# Nanobody design against a DUF4180 domain-containing protein

The target is a DUF4180 domain-containing protein from Planctobacterium marinum.

Target sequence: MTDTRDHTQVQGTLRLSLDAIQRILFIEATGPFESDFGEKYHAQILPLRDALKPISWGSLALLKGGESLLNDSIRSFLIASIKDARQLGLKVTALVLEPGSSDEVVQWWHSVYQETGLRYQIFEDRQQALSFLTLNIQP

Starting nanobody, numbered sequentially along the chain: QVQLVESGGGLVQPGRSLRLSCAASGYRVRLGDWAWYRQAPGKQRELVASILGNGGTDYADSVKGRFTISRDNGKNTVYLQMNSLKPEDTAVYYCNVMQNTYWGQGTQVTVSS

Co-folded model of the target and the binder:
Amino acid sequence: MTDTRDHTQVQGTLRLSLDAIQRILFIEATGPFESDFGEKYHAQILPLRDALKPISWGSLALLKGGESLLNDSIRSFLIASIKDARQLGLKVTALVLEPGSSDEVVQWWHSVYQETGLRYQIFEDRQQALSFLTLNIQP
Amino acid sequence: QVQLVESGGGLVQPGRSLRLSCAASGYRVRLGDWAWYRQAPGKQRELVASILGNGGTDYADSVKGRFTISRDNGKNTVYLQMNSLKPEDTAVYYCNVMQNTYWGQGTQVTVSS
């Protein structure tokens, strides 16, 4: 084989941004997610969480291609990461899934968040997710 | 904008049945965990039944075996089937997306001779 690149291979993306006024950490993740996703996520998100701690903040996660996350190793990593974020002031999260995400994907995320004790809600609409956060970050 | 509309309440005699409906718009029922609450005059609002995204259900002891929570994702509606109604079931019934502050207007259920 003379061509080492596979033209059908799709790489996932991770984009993080911070709204310091509303105190929202935005997480935009598109699959497929490779084996080093946890390491890349950890390295990029910790400085942003440190910038928000310890005053209450929220996160808005937009997720595409989440089927590749459905495994026990990734589940355990996410639960630990969210519990750590709660200790740094994370109060509430909104997860935005693609319209038409399977019931298996939706239920998997319910299971993750429920194990962390974090207040959360799942949406298919970014603006509804943002409205939910702004009502629930500050008491 | 998310809206929740409860219906199906009314005045009924003890032992009769009612089915409450919670029609949601602007939010897909399949995405959330749902609950019914009730509030009788002079009392605090109490949880009656819940249905989680995974289909798991739970009930207050006072209604177990008589009430059934369910949902229809296609009709975007959550239900509470109330059988063998008793006077102590008299209350305004509210549906809610759990872990959320949205409330419907409620529907009155009155069980009396």

All structures and binding changes described here are computed predictions rather than measurements.

## Round 1: G26→S

G26→S, in the nanobody's CDR1, is predicted to destabilize the complex severely. Glycine hydrogen-bonds through its backbone to Q128 on a target helix, whereas the serine variant cannot be placed on the target with confidence. Serine could in principle make the same bond, so the contacts leave the loss unexplained. The starting design remains the reference, the best so far.

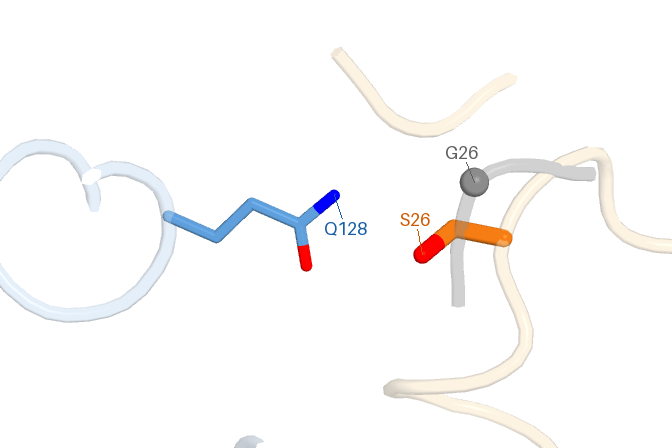
G26→S near target Q128, with the variant laid onto the earlier design's pose (old side chain gray, new one orange, target residues blue). Each close-up shows one of several predicted models, with close polar atoms joined by dashes; the discussion ignores those that don't recur across predictions.

## Round 2: L31→I

L31→I, also in CDR1, is predicted to be tolerated, with essentially no change. Like leucine, isoleucine rests against target V106, I122, F123 and E124 and makes a backbone hydrogen bond to H110. This largely hydrophobic patch appears to accept either isomer. Binder Y27 gains contact with target I122 and binder R28 forms a salt bridge with target E124, but no net benefit follows, and L31 stays.

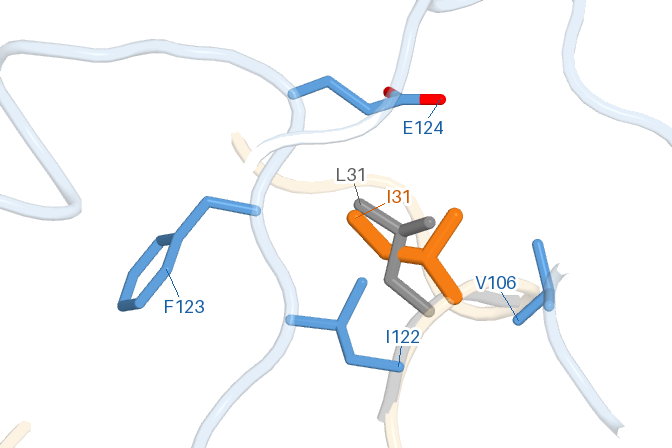
L31→I among target V106, I122, F123 and E124.

## Round 3: R28→K/D33→E

The CDR1 pair R28→K/D33→E is expected to enhance affinity. Arginine only grazes target E124, while lysine lies against it and forms a salt bridge. At binder position 33, glutamate keeps aspartate's hydrogen bond to target Q114 and adds one to Y120, plausibly through its longer reach. Binder M98 also settles against target Q121 and F132.

Both swaps preserve charge, which suggests a gain in fit, though their shares cannot be separated. The pair enters the reference.

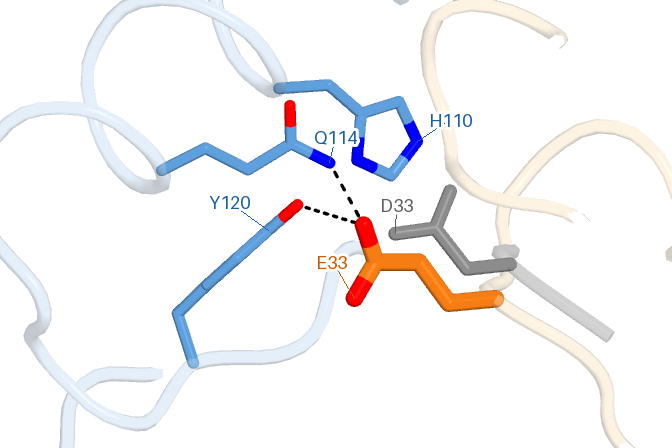
D33→E with target H110, Q114 and Y120.

## Round 4: V97→L

V97→L, in CDR3, comes out ahead in the prediction. Valine has no consistent contact with the target, but the longer leucine reaches Q121 on a target strand. Binder M98 trades its packing against Q121 for a backbone hydrogen bond to it. In CDR1, Y27 gains contact with target I122 and E33 with target H110, while L31 loses target V106 and I122.

The benefit may come from this wider resettling as much as from leucine's own contact. L97 is carried forward.

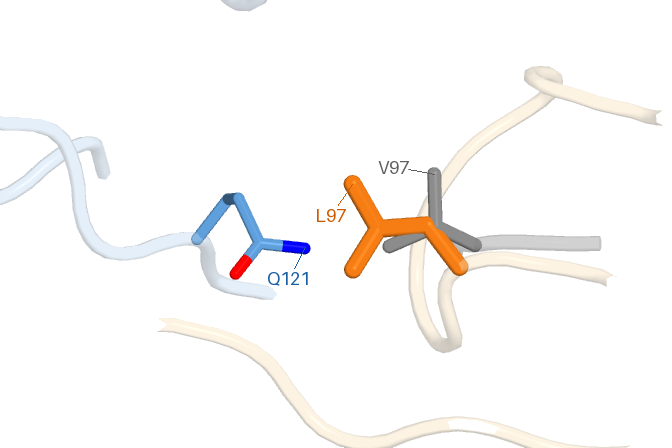
V97→L beside target Q121.

## Round 5: N100→D

With N100→D in CDR3, the prediction is about level with the reference. Asparagine sits against target F132, whereas aspartate only brushes R119 and Q121. The new negative charge forms no salt bridge with target R119, and losing the aromatic contact has no evident cost. The reference keeps N100.

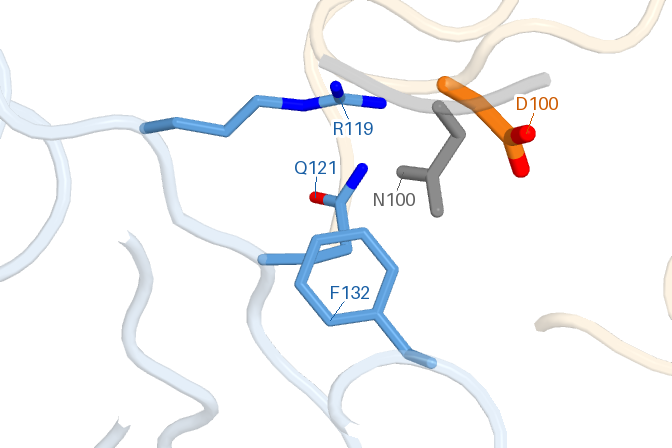
N100→D near target R119, Q121 and F132.

## Round 6: R30→L

R30→L, in CDR1, is predicted to diminish binding sharply. Arginine forms salt bridges with target D103 and E124 and hydrogen-bonds to the backbone of S101. Leucine can do none of this, and no reliable pose emerges for the variant. This acidic part of the target probably needs a positive partner, and R30 is retained.

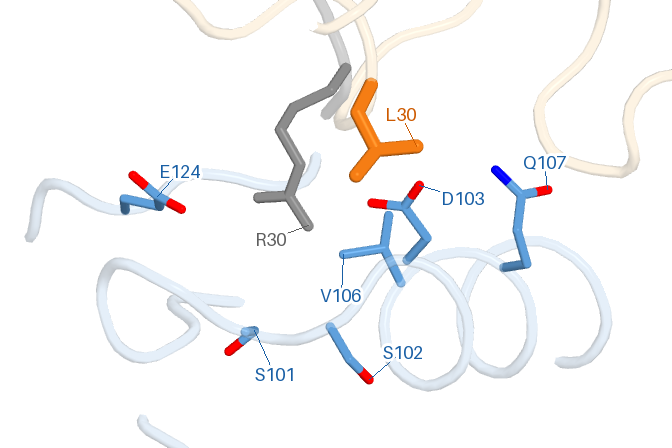
R30→L with target S101, S102, D103, V106, Q107 and E124.

## Round 7: Y27→S

Y27→S, in CDR1, is predicted to be highly damaging. Tyrosine lies along the target strand at Q121, I122 and F123, hydrogen-bonding to Q121 and the I122 backbone. With serine, the nanobody's placement becomes uncertain. Serine retains a hydroxyl but presumably lacks the reach and surface that the ring supplies. The reference is unchanged.

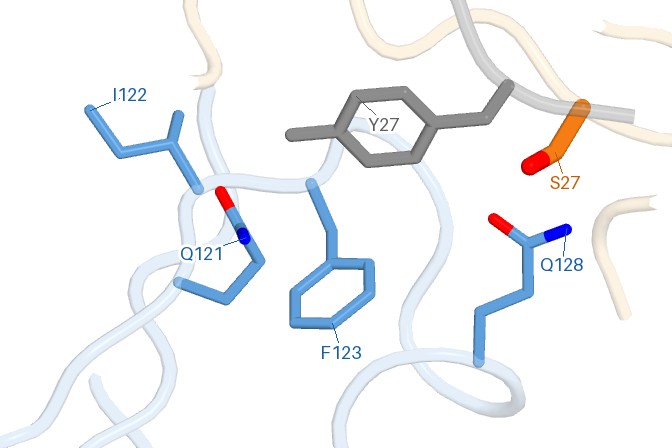
Y27→S near target Q121, I122, F123 and Q128, with the variant laid onto the earlier design's pose.

## Round 8: G26→T

G26→T falls far behind in the prediction. Glycine's backbone bond to target Q128 gives way to a complex with no dependable arrangement, as in round 1. Both small hydroxyl-bearing residues fare badly here, for reasons the contacts do not reveal. G26 stays.

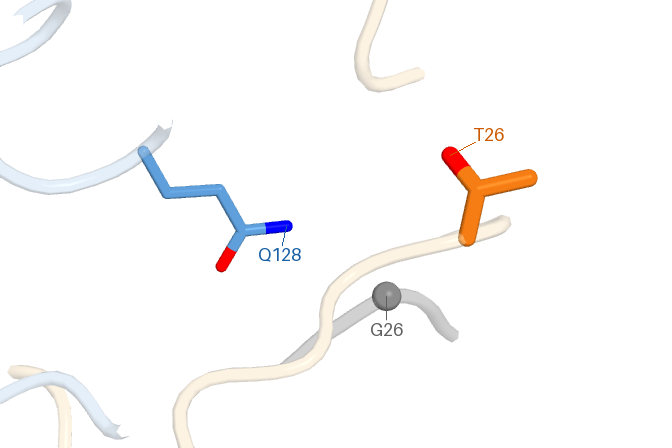
G26→T beside target Q128.

## Round 9: G53→N

G53→N, in CDR2, is predicted to stabilize the complex. In the reference, glycine makes only glancing contact with Q107 and H110 on a target helix. Asparagine packs against H110, and over in CDR3, binder N100 gains a hydrogen bond to target Q121. A modest polar side chain seems to fill space beside the histidine that glycine leaves open. This variant becomes the reference.

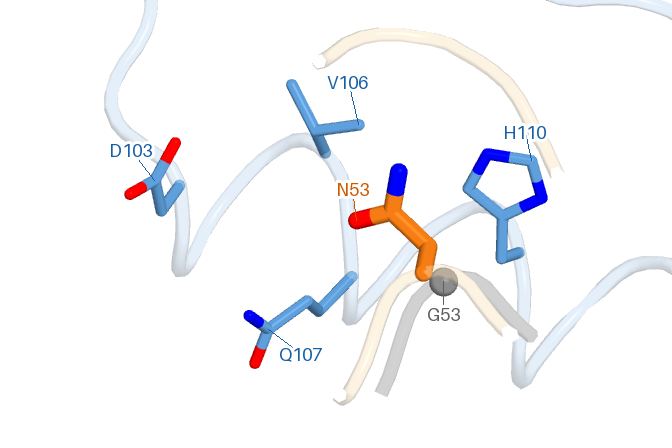
G53→N facing target D103, V106, Q107 and H110.

## Round 10: N53→P/N100→Q

N53→P/N100→Q is expected to reduce affinity greatly. Proline extends the contact at binder position 53 from target H110 to V106 and Q107. Glutamine at 100 still touches target Q121 but loses asparagine's hydrogen bond to it and the contact with F132.

Elsewhere, binder L52 meets target Q107 and binder R71 forms a salt bridge with target D103. CDR1, however, gives up the contacts of G26, Y27 and K28 with target Q128, I122 and E124, respectively. The nanobody may be shifting toward the helix at the expense of CDR1, though neither swap can be singled out. Both are dropped.

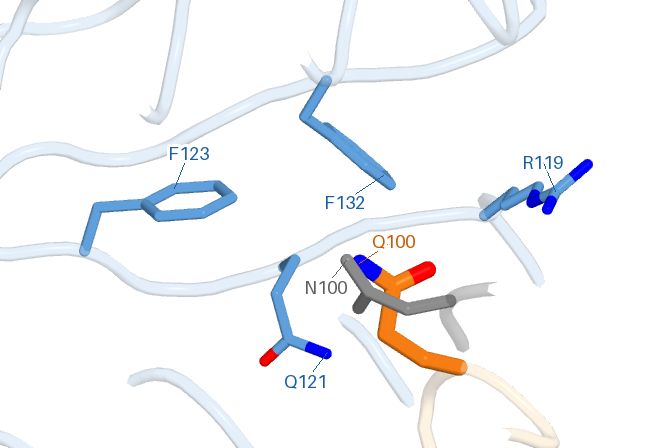
N100→Q with target R119, Q121, F123 and F132.

## Round 11: R30→I

R30→I is predicted to destabilize the complex substantially. Isoleucine rests against target D103 and V106 and makes a backbone hydrogen bond to H110, but arginine's salt bridges and its bond to target S101 are gone. Binder L31 regains target I122, while binder N100 loses its hold on target Q121 and F132.

Together with round 6, this suggests that hydrophobic contact cannot replace charge pairing here. Arginine remains in the reference.

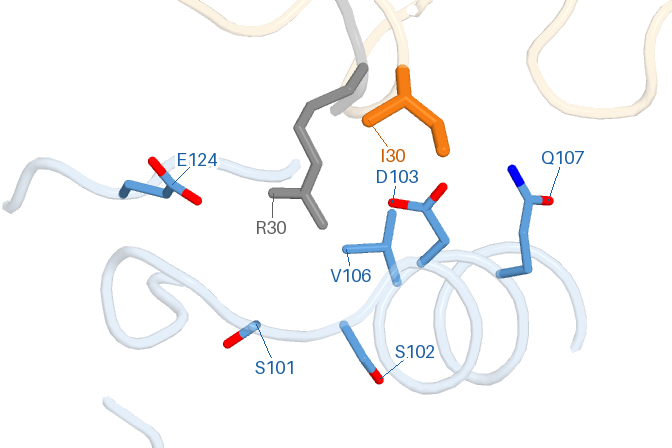
R30→I with target S101, S102, D103, V106, Q107 and E124.

## Round 12: G32→R

G32→R, in CDR1, is predicted to diminish binding drastically. Glycine lies close to target H110 and Q121 while hardly engaging either, and the arginine variant yields no trustworthy pose. There may be too little room for a long, charged side chain, or the loop may rely on glycine's flexibility. G32 is kept.

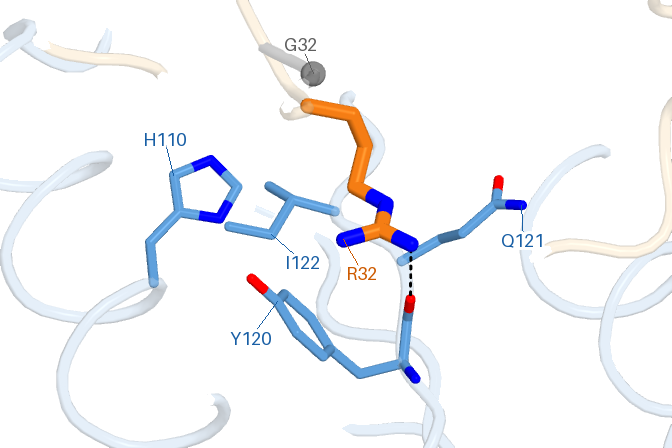
G32→R near target H110, Y120, Q121 and I122.

## Round 13: E33→H/N100→Y

E33→H/N100→Y comes out far behind in the prediction. Histidine preserves glutamate's contacts with target H110 and Q114 and adds a hydrogen bond to H110. Tyrosine at binder position 100 keeps target F132 but loses Q121. Further along the target, binder Q99 bonds to the Y120 backbone, binder T101 bonds to N136, and binder Y102 touches L135.

These additions do not account for so poor a result. Losing the negative charge at 33 or the Q121 bond may matter, but the two are confounded. Neither swap is adopted.

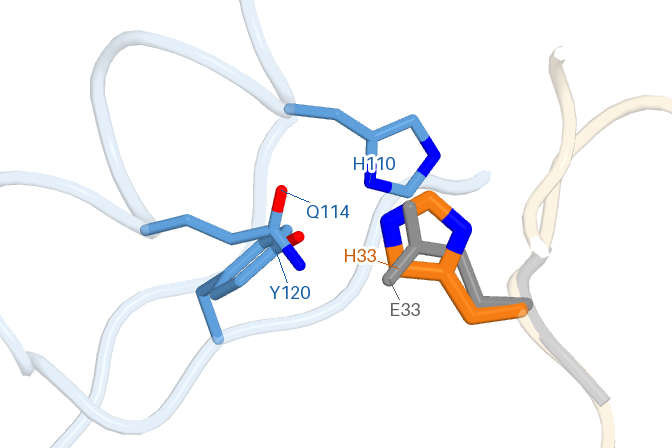
E33→H with target H110, Q114 and Y120.

## Round 14: Y27→L

Y27→L is expected to reduce affinity steeply. Of tyrosine's partners on the target strand, leucine keeps only F123, and it offers no side-chain hydrogen bonds. Binder L31 regains target V106 and I122, but binder K28 loses its packing against target E124 and binder N100 lets go of target Q121. Hydrophobic bulk alone appears insufficient at this position, and Y27 stays.

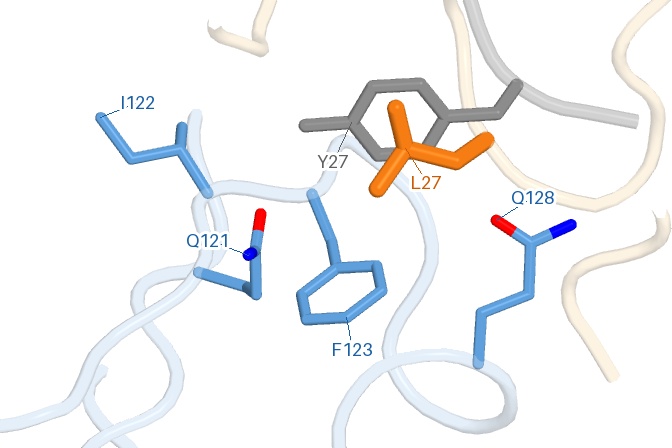
Y27→L with target Q121, I122, F123 and Q128.

## Round 15: N53→H/N100→V

N53→H/N100→V is predicted to be damaging. Histidine at binder position 53 keeps target H110 and adds Q107. Valine at 100 still meets target F132 but loses Q121, to which its side chain cannot hydrogen-bond.

That bond is also missing in rounds 10 and 13, making it a plausible common cause. Each of these rounds carries a second swap, however, so the case is open. The reference stands.

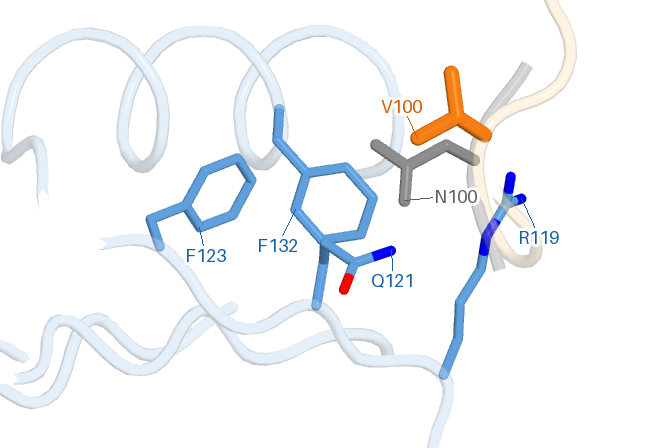
N100→V with target R119, Q121, F123 and F132.

## Round 16: Y27→H

Y27→H comes out behind in the prediction, though by less than serine or leucine. Histidine preserves the hydrogen bonds to target Q121 and the I122 backbone and lies against Q121 and F123, but no longer packs with I122. The backbone bonds from binder G26 to target Q128 and from binder Q99 to target R119 disappear, as does binder K28's packing with target E124. New contacts from binder Q1 to target L135, and binder L31 to target V106 and I122, do not compensate.

A smaller polar ring seems to do only part of tyrosine's job, so Y27 is retained.

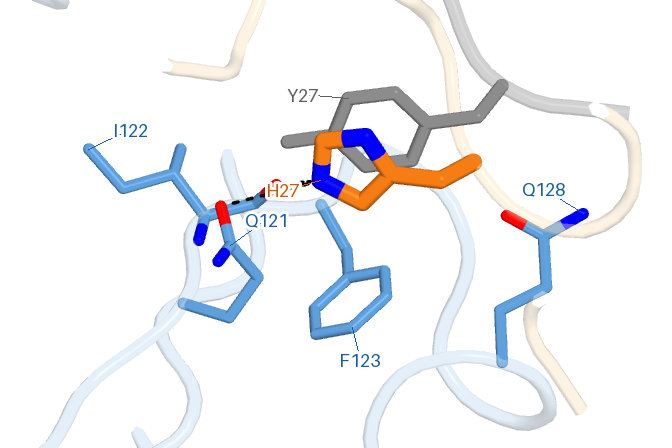
Y27→H with target Q121, I122, F123 and Q128.

## Round 17: E33→D/N53→G

E33→D/N53→G, which restores the starting residues at both positions, is predicted to diminish binding strongly. Aspartate still hydrogen-bonds to target Q114, but neither it nor glycine packs against H110, and glycine merely skims Q107. Binder N100 also loses target Q121 and F132.

The result agrees with round 9 and suggests that flanking target H110 matters, although it does not isolate the share of position 33. E33 and N53 remain.

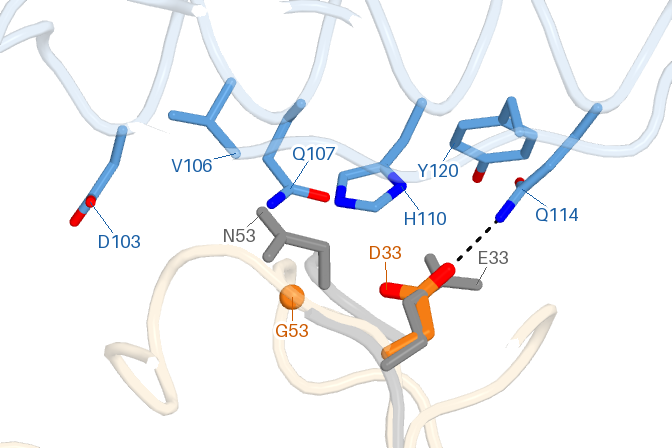
E33→D/N53→G with target D103, V106, Q107, H110, Q114 and Y120.

## Round 18: G26→H

G26→H is predicted to be tolerated, finishing about even with the reference. Histidine makes the same backbone hydrogen bond to target Q128 as glycine. Since it is larger than serine or threonine, simple crowding cannot explain rounds 1 and 8. With no clear gain, G26 is kept.

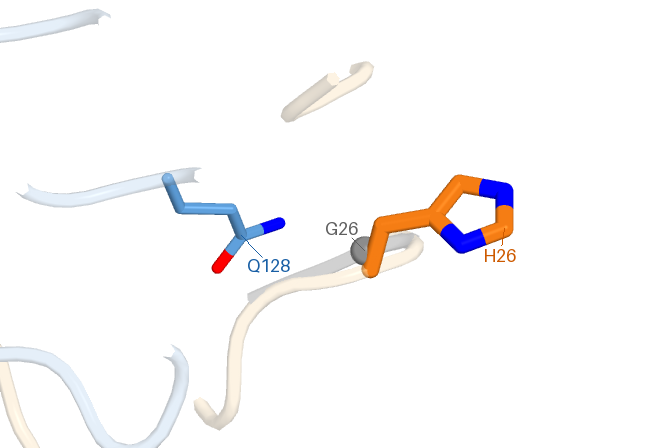
G26→H beside target Q128.

## The best design

The best design is the round 9 reference, carrying R28→K/D33→E/G53→N/V97→L. It comes out far ahead of the start in the prediction, with a confidently modelled interface.

Its sequence: QVQLVESGGGLVQPGRSLRLSCAASGYKVRLGEWAWYRQAPGKQRELVASILNNGGTDYADSVKGRFTISRDNGKNTVYLQMNSLKPEDTAVYYCNLMQNTYWGQGTQVTVSS

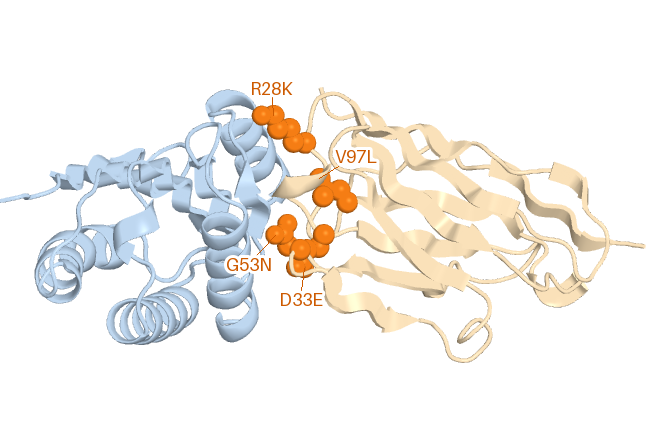
The whole final complex, with the target pale blue, the binder pale orange and the side chains that differ from the start as orange spheres.

## What the target wants from a binder

The predictions favor an interface led by CDR1. Binder position 27 calls for a large ring that can also hydrogen-bond along the target's Q121–F123 strand, with tyrosine the best of those tried. Position 30 favors arginine, bridging target D103 and E124, and lysine at 28 pairs with E124 as well. Position 31 accepts leucine or isoleucine against target F123 and E124.

At the target helix, the favored arrangement flanks H110 with binder E33 and N53, while E33 bonds to target Q114 and binder N54 rests against target Q107. In CDR3, leucine is preferred to valine at 97, perhaps indirectly, since its own contact does not persist in the best design. Binder M98 and Q99 make backbone bonds to target Q121 and R119. Binder N100 engages target Q121 and F132, although aspartate is tolerated there in an earlier reference.

The predictions argue against aliphatic residues at 30, serine, leucine or histidine at 27, arginine at 32, and serine or threonine at 26, where glycine and histidine both keep the bond to target Q128. They also disfavor the paired swaps that replace N100 with glutamine, tyrosine or valine. Throughout, added contacts tend not to pay when the existing salt bridges and the hydrogen bonds to the target strand are given up for them.